User: The target is a bacterial DUF2249 domain-containing protein. Where does this 79-residue minibinder sit on it?

Target: MSDTEQVLDVRNEPPFRRHELIFRTYQALQPGEGFLLVNDHDPKPLYYQFSAEHAGEFTWDYVETGPDVWRVRIGRTAP

Starting binder: SNERLFKAVQRKFFLRIDELFALAKENKEKVKKEAKELEAYSKETLGELKEKMKGEEEYQKRIDKLAKIFEMLFKELKQ

This is the structural model for those sequences.
Amino acid sequence: MSDTEQVLDVRNEPPFRRHELIFRTYQALQPGEGFLLVNDHDPKPLYYQFSAEHAGEFTWDYVETGPDVWRVRIGRTAP
Amino acid sequence: SNERLFKAVQRKFFLRIDELFALAKENKEKVKKEAKELEAYSKETLGELKEKMKGEEEYQKRIDKLAKIFEMLFKELKQ
């Protein structure tokens, strides 16, 4: 399998656009796929929103935890 | 519908809380002030939602859970 992973870097996007882009990217995933979110702060509120809206359907793995760069692998679970 | 209203409220506050998490890197004192104001607004809004959905036990439980999540996030922002 290719190790190419979709990267979504939102650090240069305005805040309202970041949220929309992240959820749009997530909704486009096929089961078992994921993307690497690159952010400039802890996206912890986003985790809780995912938990509220997609419980049991997503994965969330911190890859880098700041202080300047935050990387989280967000995925859609396979059936 | 109740579901549309609940989700709209939930999404609004998660977005605004995330904006404060981003601001914390630049101005913690402003974040503390704005977090206190946003927290008060969230309690008022969730209280209104509970009253509007009175008798809807599932929504009452979901609103209570959301309030606890917000309290935790606001506590982090105010420290």

Reply: The binder's first and third helices cover the target's loop around His41 and its helical surfaces at Pro15 to His19 and Lys44 to Glu53. All structures and outcomes here are computed, not measured.

User: The starting binder is the current lead. What does glutamate in place of Ala22 do?

Reply: The modelled interaction gets weaker. Both residues touch target His41 from the first helix. Glutamate adds a salt bridge to target Arg18 but lies near target Asp40, whose repulsion may outweigh it.

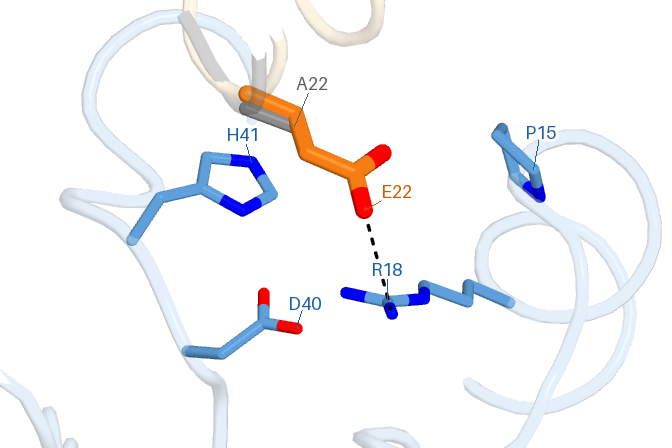
Glutamate (orange) in place of Ala22 (gray), with target Arg18, Asp40 and His41 in blue. Throughout, dashed lines are the polar contacts of just the one model drawn; the description keeps to bonds found in a majority of the models.

User: And tyrosine in place of Phe14?

Reply: Predicted binding weakens. Either ring rests against target Tyr48 and Gln49, so the contacts offer no explanation; the added hydroxyl may be costly to bury.

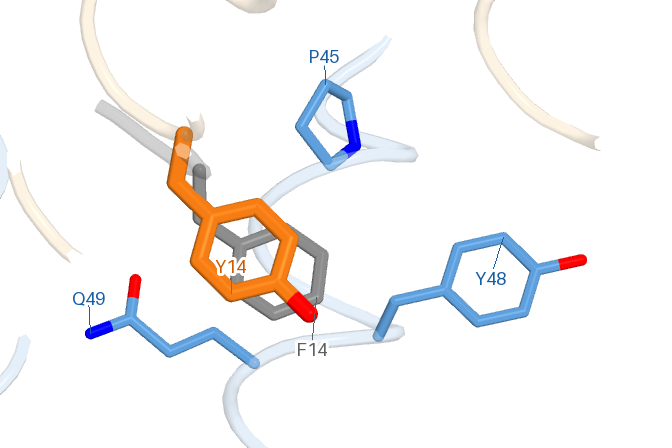
Tyrosine in place of Phe14, with target Tyr48 and Gln49.

User: What about isoleucine in place of Phe21, with lysine in place of Ile69?

Reply: The pair weakens the modelled interaction. Position 21 keeps target Pro45 and adds His41. On the third helix, lysine still touches target Tyr48, but binder Met72 no longer does. Either change could disturb the hydrophobic packing.

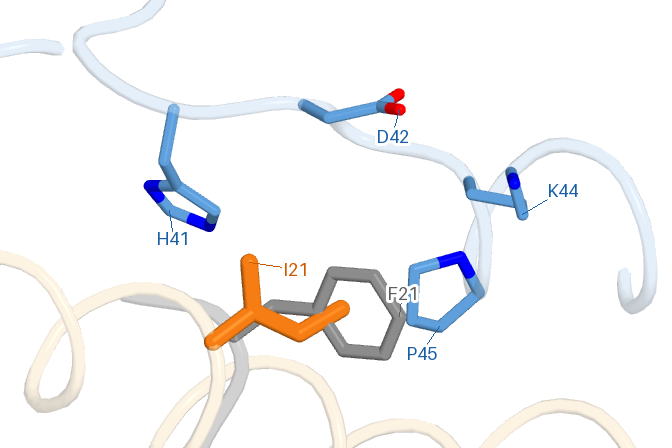
Isoleucine in place of Phe21, with target His41 and Pro45.

User: Valine in place of Leu73?

Reply: The modelled interaction gets much weaker. Leucine spans target Lys44 and Tyr48, whereas valine reaches only Tyr48, and binder Asp18 loses target Pro45. The shorter side chain probably underfills this space.

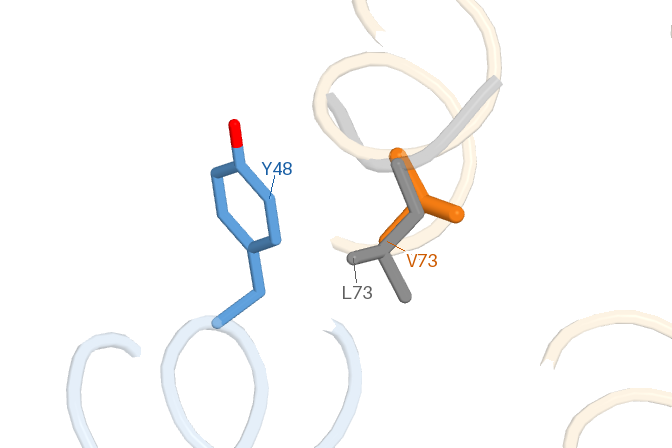
Valine in place of Leu73 by target Tyr48, with the old binder overlaid on the new pose.

User: How does glutamate in place of Leu15 fare?

Reply: Predicted binding is about the same, so leucine stays. Both residues meet target His19, which binder Asp18 now touches too. This spot seems to tolerate a charge.

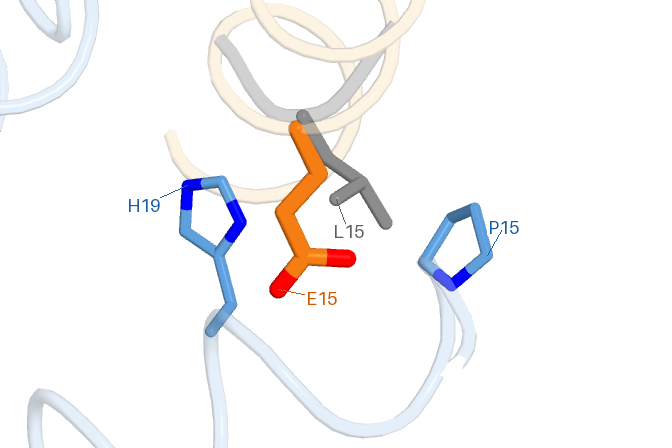
Glutamate in place of Leu15, with target Pro15 and His19.

User: Leucine in place of Phe21, plus glutamine in place of Ala22?

Reply: The computed interaction weakens. Leucine keeps target Pro45, and glutamine touches target Pro15 as well as His41. Binder Asp18 gains a hydrogen bond to target His19, while binder Lys25 leaves target His41. Losing the ring may matter, but neither change is isolated.

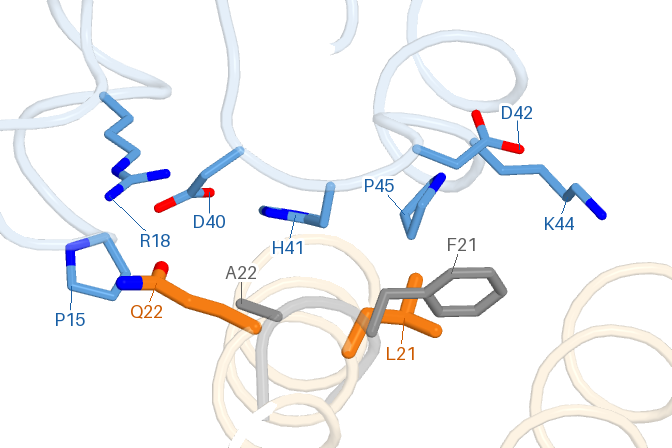
Leucine in place of Phe21 and glutamine in place of Ala22, with target Pro15, His41 and Pro45.

User: Asparagine in place of Gln10, with tryptophan in place of Asp18?

Reply: This round gives a weaker modelled interaction. Asparagine settles against target Glu53, which glutamine only grazes. Tryptophan hydrogen-bonds to the backbone of target Pro15 and spreads around target His19, but gives up aspartate's hydrogen bond to target His41. Binder Leu73 also loses target Lys44. Broader contact may not make up for those losses.

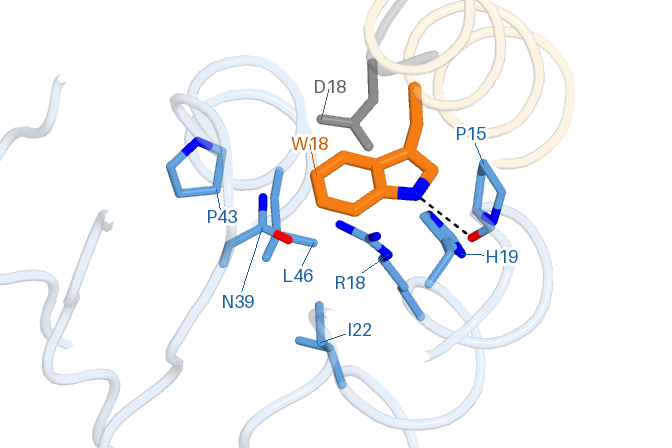
Tryptophan in place of Asp18, with target Pro15, His19 and Pro43.

User: Lysine in place of Ala22, and isoleucine in place of Glu26?

Reply: The modelled interaction holds roughly steady, and neither is kept. Lysine retains target His41 and pairs with target Asp40, but nearby target Arg18 may repel it. Position 26 makes no lasting contact either way.

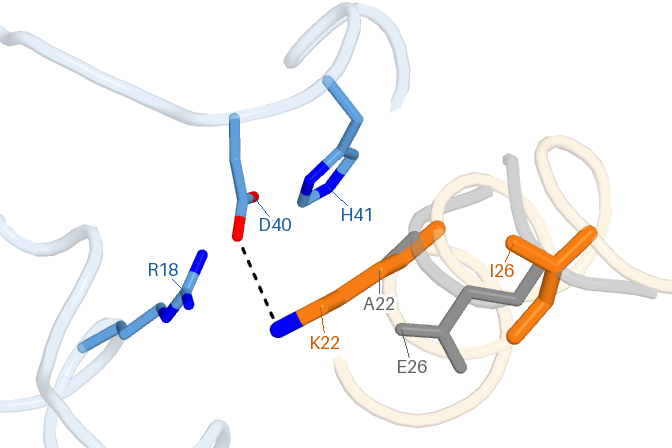
Lysine in place of Ala22 and isoleucine in place of Glu26, with target Arg18, Asp40 and His41.

User: Tryptophan in place of Phe14, alongside methionine in place of Glu19?

Reply: Together they weaken predicted binding. Position 14 still meets target Tyr48 and Gln49, and position 19 target Pro15, so the contacts leave the cause open.

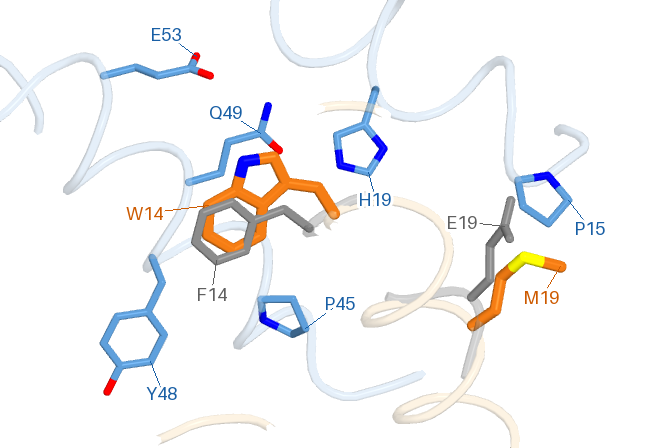
Tryptophan in place of Phe14 and methionine in place of Glu19, with target Pro15, Tyr48 and Gln49.

User: What happens with glutamine in place of Phe21?

Reply: The modelled interaction becomes far weaker. Glutamine keeps target Pro45, adds His41 and hydrogen-bonds to the backbone of target Asp42, while binder Lys25 loses target His41. Aromatic rings stack well on proline, and a polar amide is probably a poor substitute.

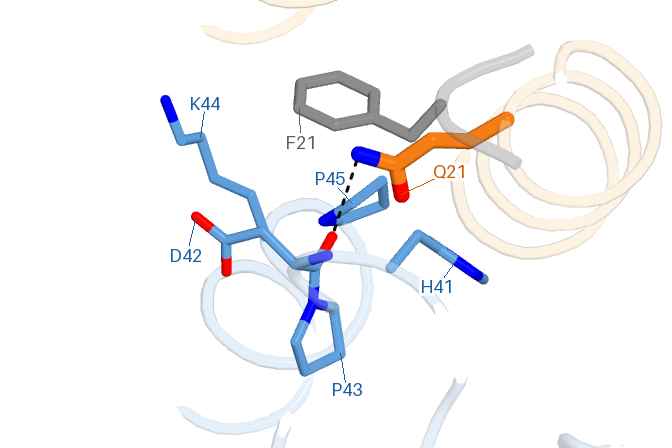
Glutamine in place of Phe21, with target His41, Asp42 and Pro45.

User: Glutamate in place of Lys25, with tyrosine in place of Leu73?

Reply: Predicted binding weakens sharply. The binder's placement is too uncertain to read new contacts. In the current lead, Lys25 hydrogen-bonds to the backbone of target Asp40, and Leu73 lies against target Lys44 and Tyr48. Charge repulsion and crowding are both plausible.

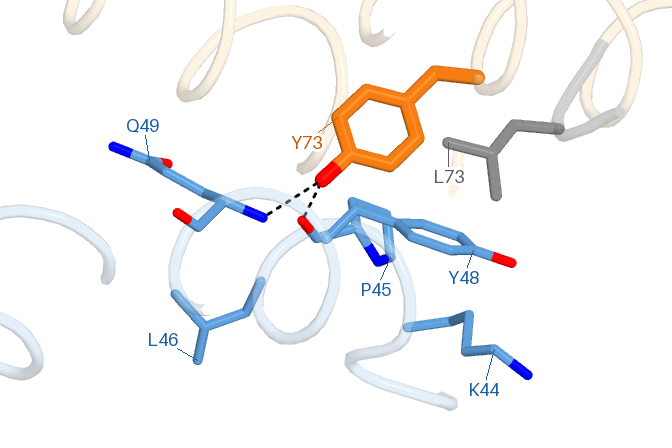
Tyrosine in place of Leu73, with target Lys44 and Tyr48.

User: Glycine in place of Ala22?

Reply: The modelled interaction gets stronger, and this becomes the current lead. Alanine rests on target His41, whereas glycine only brushes it, and binder Lys25 leaves it too. Those losses do not explain the gain, though removing the methyl group may let the helix settle differently.

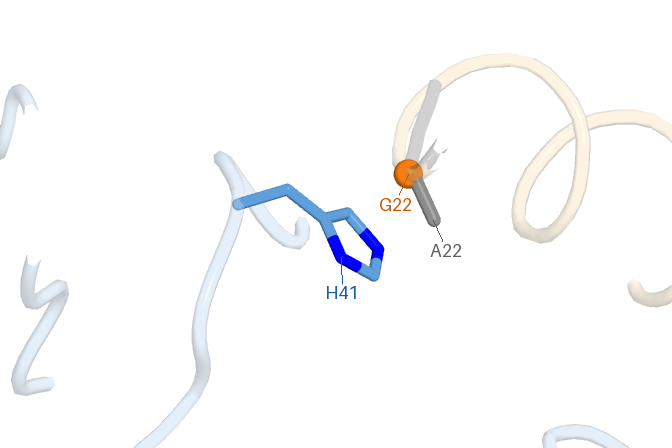
Glycine in place of Ala22, with target His41.

User: Alanine in place of Gln10, with lysine in place of Arg16?

Reply: The predicted interaction strengthens, so both join Gly22 in the current lead. Alanine gives up the hydrogen bond Gln10 makes to target Glu53 in the previous lead, and position 16 has no stable contact before or after. The gain is unexplained, and neither change can take sole credit.

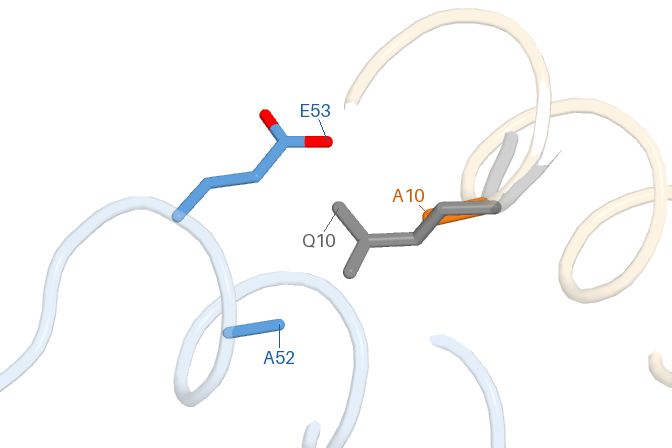
Alanine in place of Gln10, with target Ala52 and Glu53.

User: Lysine in place of Glu26, and glutamate in place of Lys30?

Reply: Modelled binding is essentially unchanged, and the current lead stands. Neither position engages the target consistently, with either charge.

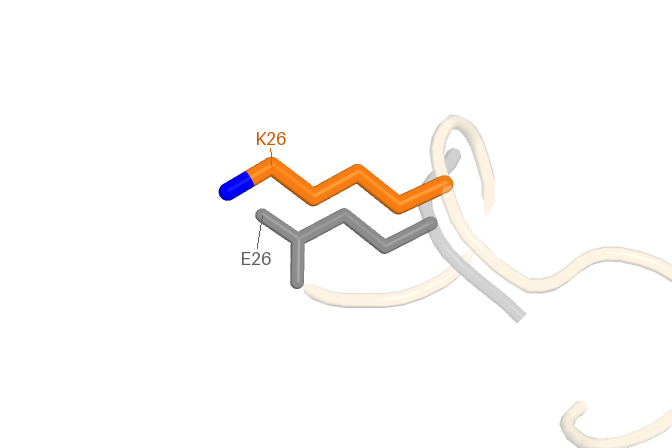
Lysine in place of Glu26, with no target residue near enough to draw.

User: Glutamate in place of both Lys30 and Asp64?

Reply: The computed interaction stays level, so neither carries forward. These positions, on the second and third helices, remain outside the interface.

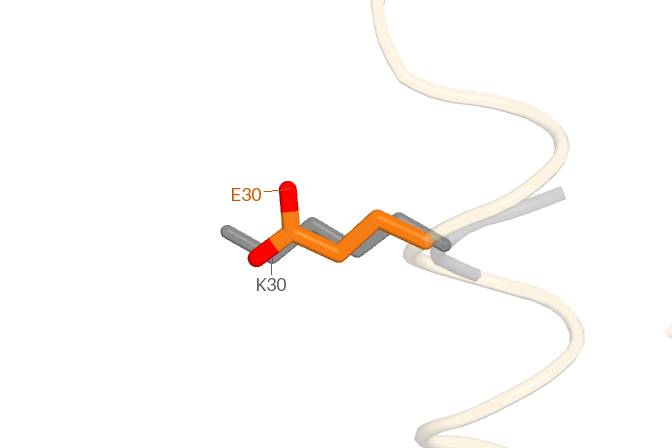
Glutamate in place of Lys30, with no target residue nearby.

User: Glutamate in place of Lys30, plus alanine in place of Val31?

Reply: Predicted strength is again similar, and the current lead remains. Neither second-helix position holds onto the target. Binder Lys25 trades a salt bridge with target Asp68 for target His41 and the Asp40 backbone, suggesting it has comparable alternatives.

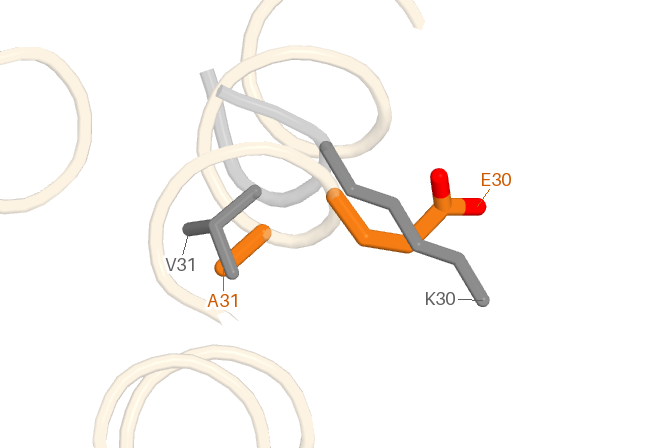
Glutamate in place of Lys30 and alanine in place of Val31, with no target residue in range.

User: Tyrosine in place of Arg11?

Reply: It makes the modelled interaction weaker. Arginine forms a salt bridge with target Glu53, whereas tyrosine touches target Gln49, and binder Asp18 loses its packing against target His41. The missing charge pair is a likely cause.

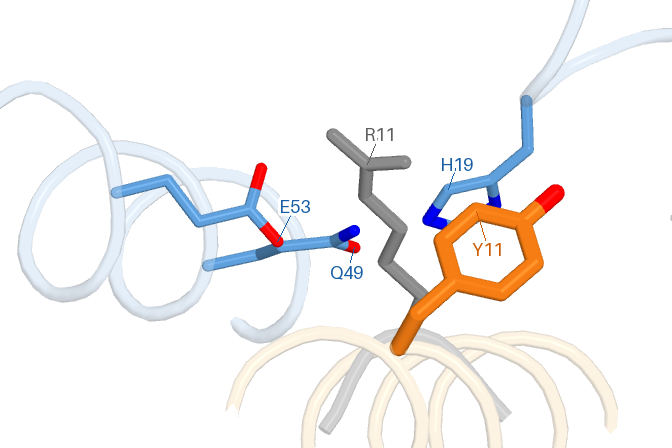
Tyrosine in place of Arg11, with target Gln49 and Glu53.

User: Tyrosine in place of Phe14, with glutamate in place of Phe21?

Reply: The modelled interaction gets much weaker. Tyrosine keeps target Tyr48 and Gln49 and adds Pro45, while glutamate takes over the ring's contact with that proline. Tyrosine alone costs less in the earlier round, which hints that burying a charge adds to the damage.

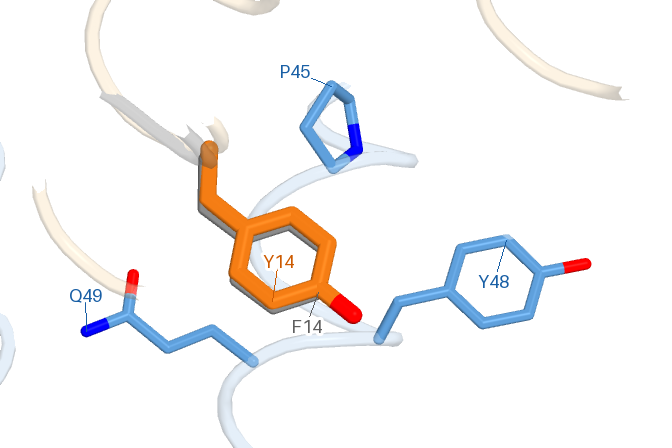
Tyrosine in place of Phe14, with target Pro45, Tyr48 and Gln49.

User: Which design comes out best?

Reply: The one with alanine in place of Gln10, lysine in place of Arg16 and glycine in place of Ala22. Its modelled interaction is stronger than the starting binder's, and its interface is confidently predicted.

Final binder: SNERLFKAVARKFFLKIDELFGLAKENKEKVKKEAKELEAYSKETLGELKEKMKGEEEYQKRIDKLAKIFEMLFKELKQ

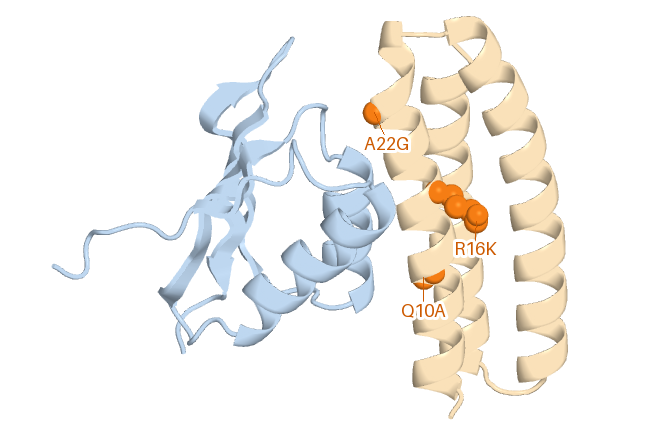
The final complex, target pale blue and binder pale orange, with side chains that differ from the start as orange spheres.

User: What does this target want from a binder?

Reply: The predictions favor hydrophobic cover for target Pro45 and Tyr48: phenylalanine at binder positions 14 and 21 and leucine at 73, supported by Ile69 and Met72. Around that patch, binder Arg11 pairs with target Glu53, and binder Asp18 hydrogen-bonds to target His41. Binder Lys25 and Glu76 form salt bridges with target Asp68 and Lys44, respectively. Of these polar residues, only Arg11 is changed on its own.

They also favor glycine at binder position 22, and Ala10 with Lys16 as a pair. They count most heavily against a polar side chain at 21 or shortening Leu73 to valine, and also against tyrosine at 11 or 14 and glutamate at 22. Charge swaps away from the interface make little predicted difference, and an added hydrogen bond or salt bridge does not guarantee stronger modelled binding.